Designing a minibinder against a bacterial polymerase beta nucleotidyltransferase domain

The target is a bacterial polymerase beta nucleotidyltransferase domain-containing protein.

Target sequence: MIDLSFDHLEIVKDILRRCAPHCEVRAFGSRVAGKAKPYSDLDLVLVSTEKLSFKQVSLLRTAFEESKLPFRVDVLDWQTLSPTFRQIVLQKYEVLQGKDKFAETVEVR

Starting binder sequence: MSEEEFLKLALEVYIELKNEFGGSEKIVEVFAEVVEELLKENGEITFKEFYNLVMDRYRKYVQ

Predicted structure:
Amino acid sequence: MIDLSFDHLEIVKDILRRCAPHCEVRAFGSRVAGKAKPYSDLDLVLVSTEKLSFKQVSLLRTAFEESKLPFRVDVLDWQTLSPTFRQIVLQKYEVLQGKDKFAETVEVR
Amino acid sequence: MSEEEFLKLALEVYIELKNEFGGSEKIVEVFAEVVEELLKENGEITFKEFYNLVMDRYRKYVQ
Repeated sequence: MIDLSFDHLEIVKDILRRCAPHCEVRAFGSRVAGKAKPYSDLDLVLVSTEKLSFKQVSLLRTAFEESKLPFRVDVLDWQTLSPTFRQIVLQKYEVLQGKDKFAETVEVR
Repeated sequence: MSEEEFLKLALEVYIELKNEFGGSEKIVEVFAEVVEELLKENGEITFKEFYNLVMDRYRKYVQ
């Protein structure tokens, strides 16, 4: 369960679908752990087999900044995370957008 | 302490740091650095000690 209103969740999903349609996207952090405040960041990790391009990351960050969301959305690239940070994310996360052909490969380990 | 115990503690520290300093990309970078150092030391640490290590280092970065 993710601590977002229905309207905010729909905005997030729409941006992800338009700007990163082929990535699995995981939410973690306070909004997944039941410890969010109204202005807590939404922590997202984009999961792909390759490092995200600068252009794709910029497109996502701009779309979130221009949205009506009243909080920041922090977009992380799984490929740039240390093995330990990946394990921290795996402690508790929710999948917001699936990518069938790569999901099992990334979720193991 | 076990790796599982450490990872759960690290997530709790991360959440508190983000709730206090949300919007700062630097706080996340400092957190990640401290996590790697603590793993290399392979010792025990409390929530308060972990949090303060990150905060002490973060303050040096932003001065």

All structures and binding outcomes here are computed predictions, not measurements.

Problem: What does Tyr14→Thr, in the binder's first helix, do to the starting design, our baseline?

Solution: The calculation strongly disfavors it. Tyr14 lies against the target's Phe28, Asp43 and Phe85 and hydrogen-bonds to Asp43. With threonine, the model cannot place the binder reliably, suggesting that a short side chain cannot stand in for the ring.

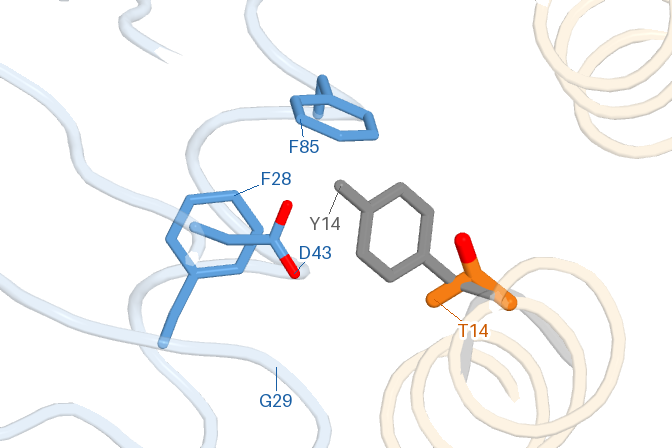
Tyr14→Thr near target Phe28, Asp43 and Phe85, with the old side chain gray, the new one orange and target residues blue. Here and below, any dashes link polar atoms that lie close in one sampled model; only those that persist from model to model count as bonds in the text.

Problem: How do Leu7→Tyr and Asn19→Asp, both in the first helix, compare with the baseline?

Solution: The calculation has no real preference, so the baseline stays. Tyr7 touches the target's Gln87 and Gln91, as leucine does. Asp19 trades asparagine's hydrogen bonds to target Ser40 and the Lys35 backbone for a salt bridge with Lys37, possibly an even exchange.

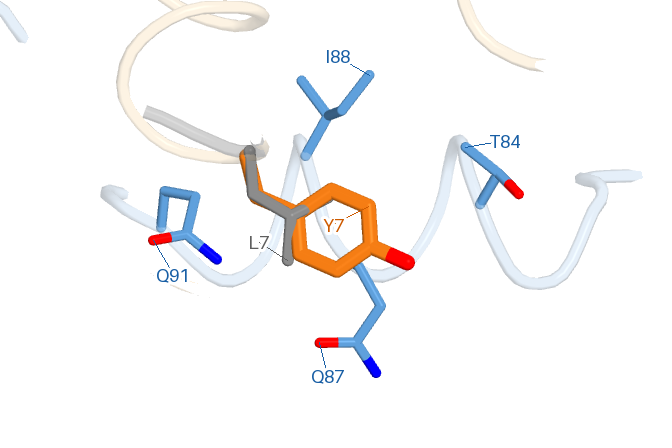
Leu7→Tyr beside target Thr84, Gln87, Ile88 and Gln91.

Problem: What happens when Tyr14→Phe is paired with Phe31→Leu in the second helix?

Solution: This variant is neither favored nor disfavored, and is not kept. Phe14 retains tyrosine's packing partners without the hydrogen bond to target Asp43, so the ring probably matters more than the hydroxyl. Leu31 still meets target Ile88 but no longer reaches Phe85. Elsewhere, binder Ala32 and Glu36 settle against target Thr84 while other contacts lapse.

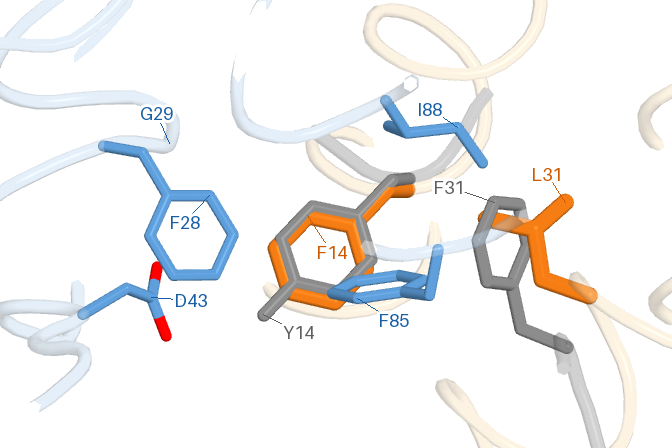
Tyr14→Phe and Phe31→Leu with target Phe28, Asp43, Phe85 and Ile88.

Problem: What comes of Leu11→Ile in the first helix plus Gly23→Arg in the loop after it?

Solution: The pair is heavily disfavored. Position 11 contacts target Ile88 either way. Gly23's backbone hydrogen bond to target Asp41 disappears, and arginine sits against the target's likewise positive Arg72. Repulsion may contribute, though isoleucine's effect cannot be separated out.

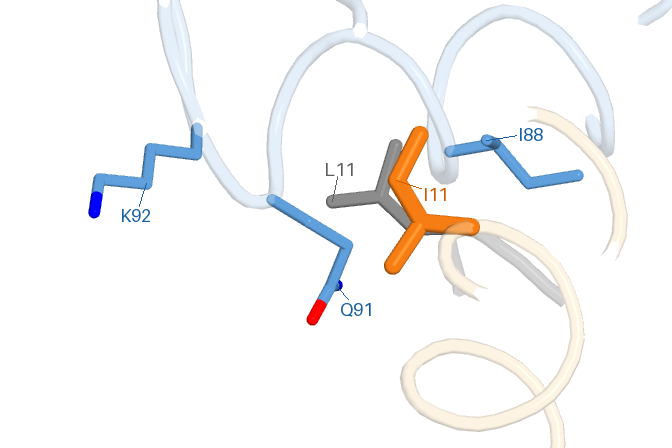
Leu11→Ile near target Ile88, Gln91 and Lys92.

Problem: How does the binder fare with Ile15→Ala and Glu36→Ala, one in each helix?

Solution: It falls far behind the baseline in the calculation. Ile15 spans the target's Gly29, Ser30 and Lys35, whereas alanine reaches only Ser30. Ala36 cannot make glutamate's hydrogen bonds to target Ser82 and Thr84, and binder Tyr14 loses its packing against Asp43. Either truncation could be responsible.

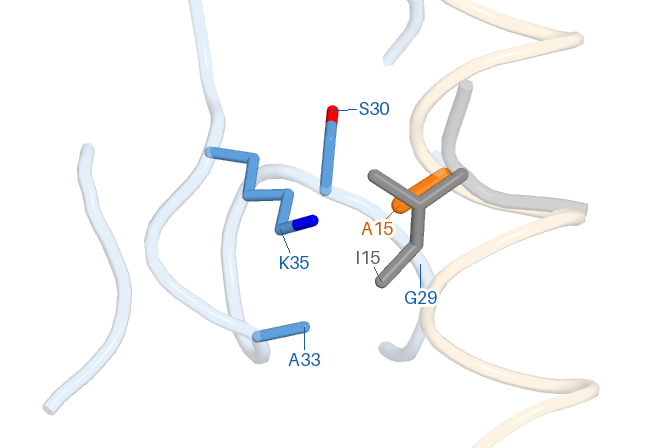
Ile15→Ala with target Gly29, Ser30, Ala33 and Lys35.

Problem: What about Ile15→Leu alone?

Solution: This too is strongly disfavored. Leucine keeps target Gly29 but loses Ser30 and Lys35. Binder Tyr14 also parts from target Asp43, and binder Lys18 no longer rests against Asp41. The two isomers differ in where they branch, so shape seems to matter here beyond hydrophobicity.

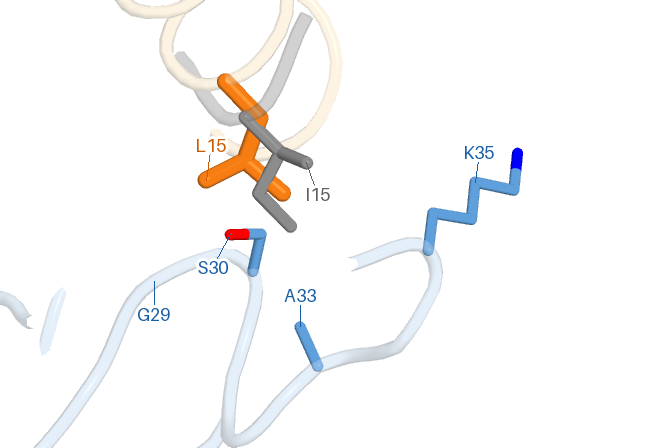
Ile15→Leu with target Gly29, Ser30, Ala33 and Lys35.

Problem: What is the effect of Gly23→Asp in the loop with Val35→Phe in the second helix?

Solution: The calculation disfavors them by a wide margin. Asp23 forms a salt bridge with target Arg72, but lies near the negative Asp41 and loses glycine's hydrogen bond to it. Phe35 touches target Thr84 and Ile88, as valine does, while binder Tyr14 loses its packing against Asp43. Repulsion or added bulk could outweigh the gains, which include a hydrogen bond from binder Glu3 to target Gln87.

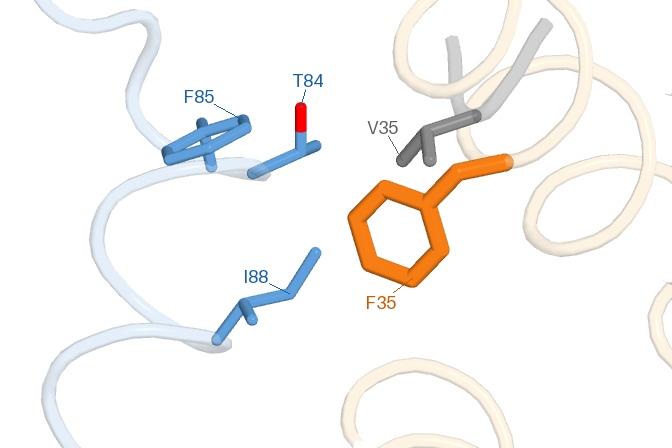
Val35→Phe beside target Thr84, Phe85 and Ile88.

Problem: How does Tyr14→Asn change the prediction?

Solution: It is sharply disfavored. Tyrosine's seat against target Phe28, Asp43 and Phe85 gives way to an uncertain complex. Asparagine can hydrogen-bond but, like threonine, lacks the broad aromatic face that this site appears to need.

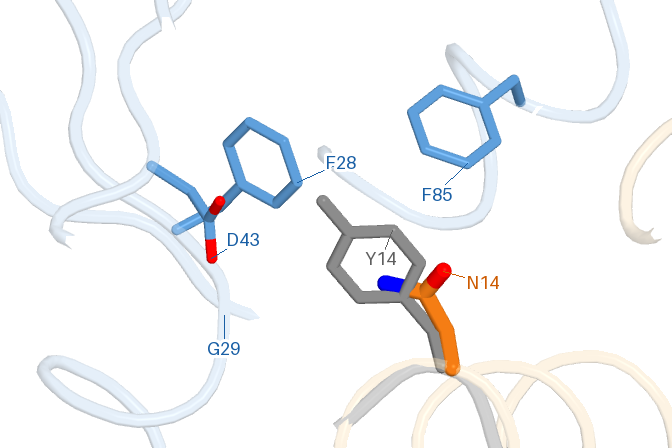
Tyr14→Asn near target Phe28, Gly29, Asp43 and Phe85.

Problem: What if Leu11→Ile is combined with Gly23→Trp?

Solution: The baseline is favored by far. It has Leu11 against target Ile88 and Gly23 bonded to Asp41, while the variant has no dependable placement. The loop may need glycine's small size or backbone freedom, but every replacement there so far comes with a second change.

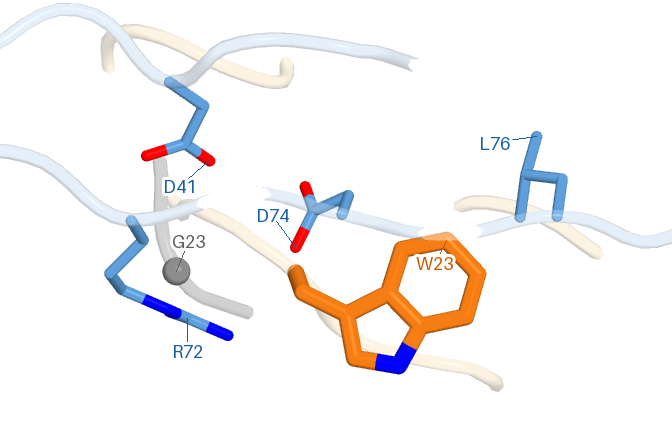
Gly23→Trp near target Asp41, Arg72, Asp74 and Leu76.

Problem: What does Leu7→Phe do on its own?

Solution: The calculation favors it, and it becomes the baseline. Phenylalanine keeps leucine's contacts with target Gln87 and Gln91 and adds Thr84. Binder Glu36 gains packing against Thr84 but drops its hydrogen bond to Ser82. The ring plausibly covers more of this target helix. The earlier Tyr7, tested alongside Asp19, shows no such contact with Thr84.

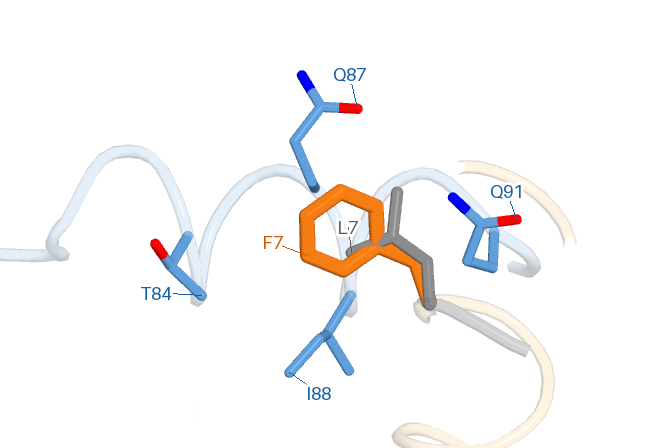
Leu7→Phe beside target Thr84, Gln87, Ile88 and Gln91.

Problem: How do Lys8→Leu and Ala10→Leu in the first helix compare with this baseline?

Solution: Together they are strongly disfavored. Position 8 still touches target Gln91, and position 10 still touches Ile88. In the binder's second helix, however, Val35 loses target Ile88 and Glu36 loses Thr84. A larger residue at position 10 may push that helix away, although neither replacement is tested alone.

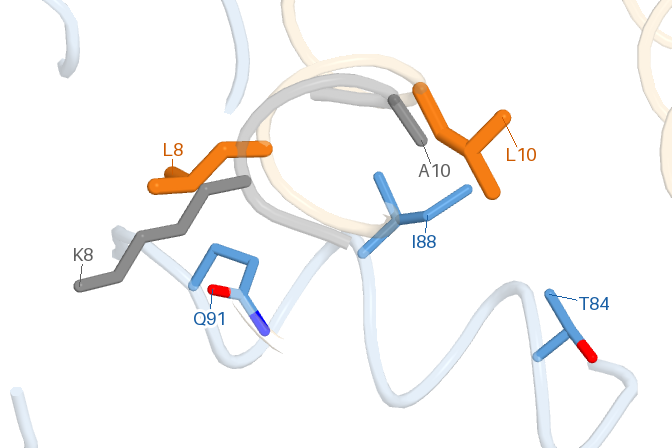
Ala10→Leu and Lys8→Leu near target Thr84, Ile88 and Gln91.

Problem: What follows from Glu12→Asp in the first helix and Gly22→His in the loop?

Solution: The calculation is essentially indifferent, and the baseline stands. Asp12 forms a salt bridge with target Lys35, which glutamate only grazes. Gly22 brushes target Asp41, and histidine finds no lasting partner. Both positions seem peripheral, and an exposed salt bridge often adds little because water competes for the charges.

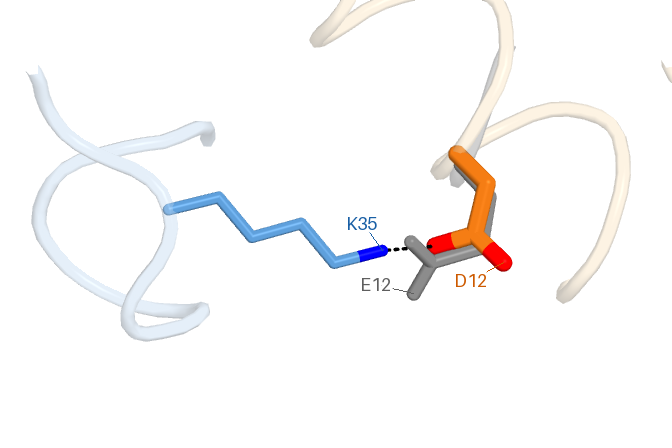
Glu12→Asp beside target Lys35.

Problem: Where do Leu11→Pro and Glu36→Lys leave the design?

Solution: They are heavily disfavored. Leu11 normally meets target Ile88 and Glu36 hydrogen-bonds to Thr84, but the variant yields no trustworthy complex. Proline tends to break helices, and lysine cannot accept hydrogen bonds as glutamate does, so either could be the cause.

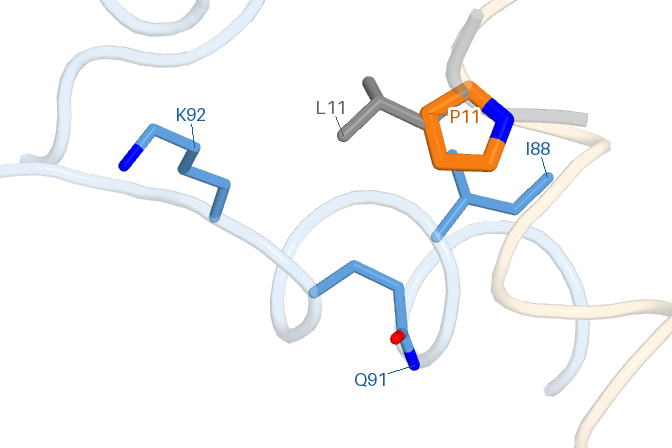
Leu11→Pro near target Ile88, Gln91 and Lys92.

Problem: What does the calculation make of Ile15→Gln?

Solution: It disfavors the replacement strongly. Glutamine keeps isoleucine's contacts with target Gly29 and Ser30 but not with Lys35. Alanine and leucine lose that contact too, suggesting that isoleucine's particular shape is what spans this loop.

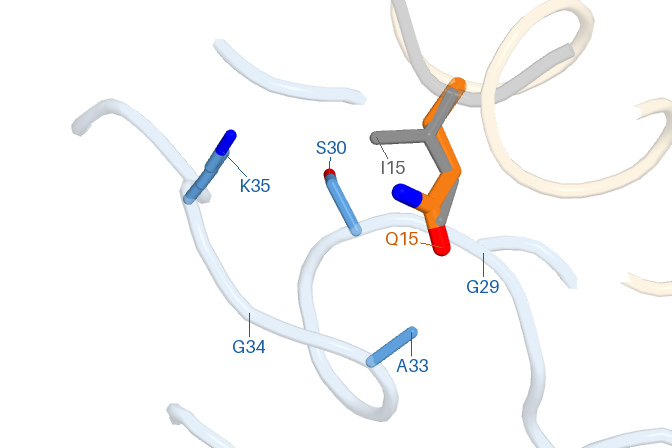
Ile15→Gln with target Gly29, Ser30, Ala33, Gly34 and Lys35.

Problem: How does the first helix respond to Ala10→Lys and Asn19→Glu?

Solution: The variant is disfavored by a large margin. In the baseline, Ala10 sits against target Ile88 and Asn19 bonds to Lys35 and Ser40; here the binder's position is unresolved. A long, charged side chain beside Ile88 may fit poorly, though glutamate's extra length over the tolerated Asp19 could also matter.

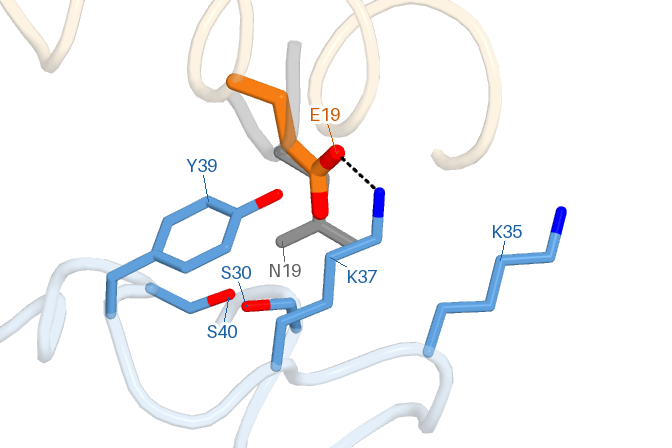
Asn19→Glu near target Ser30, Lys35, Lys37, Tyr39 and Ser40.

Problem: What do Gly22→Pro in the loop and Leu39→Phe in the second helix do together?

Solution: The pair is favored by the calculation and carried forward. Where glycine only skims target Asp41, proline rests against Tyr39, and it may also stiffen the loop. Phe39 contacts target Thr84, as leucine does. Binder Glu36 regains its hydrogen bond to Ser82, while Val35 loses Thr84. The credit cannot be divided between the replacements.

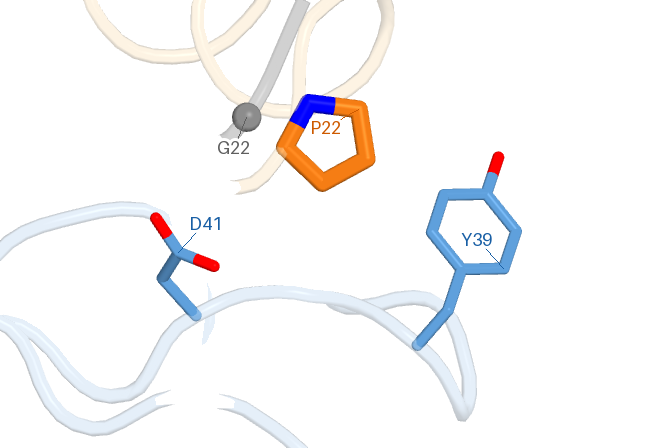
Gly22→Pro near target Tyr39 and Asp41.

The best design overall carries Leu7→Phe, Gly22→Pro and Leu39→Phe. It is favored over the start, and its interface is predicted with confidence.

Final binder sequence: MSEEEFFKLALEVYIELKNEFPGSEKIVEVFAEVVEELFKENGEITFKEFYNLVMDRYRKYVQ

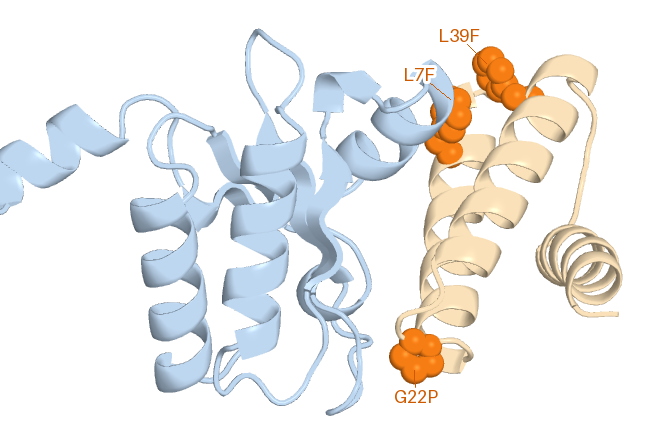
The final complex, with the target pale blue, the binder pale orange and the side chains that differ from the start as orange spheres.

For this target, the predictions favor an aromatic ring at binder position 14, against target Phe28, Asp43 and Phe85, and isoleucine at 15, across Gly29, Ser30 and Lys35. Along the target helix from Thr84 to Gln91, they favor phenylalanine at binder position 7, with Ala10, Leu11, Val28, Phe31 and Val35 supplying nonpolar cover. Pro22 and Phe39 are favored as a pair.

The modelled polar contacts come chiefly from binder Lys18, which pairs with target Asp41, Asp43 and Asp74 and is never varied, Asn19 at Lys35 and Ser40, the Gly23 backbone at Asp41, and Glu36 at Ser82 and Thr84.

The clearest things to avoid are small polar residues at 14 and departures from isoleucine at 15, even to leucine. With less certainty, since these changes come in pairs, the predictions also favor keeping position 10 small, leucine at 11, glycine at 23 and glutamate at 36.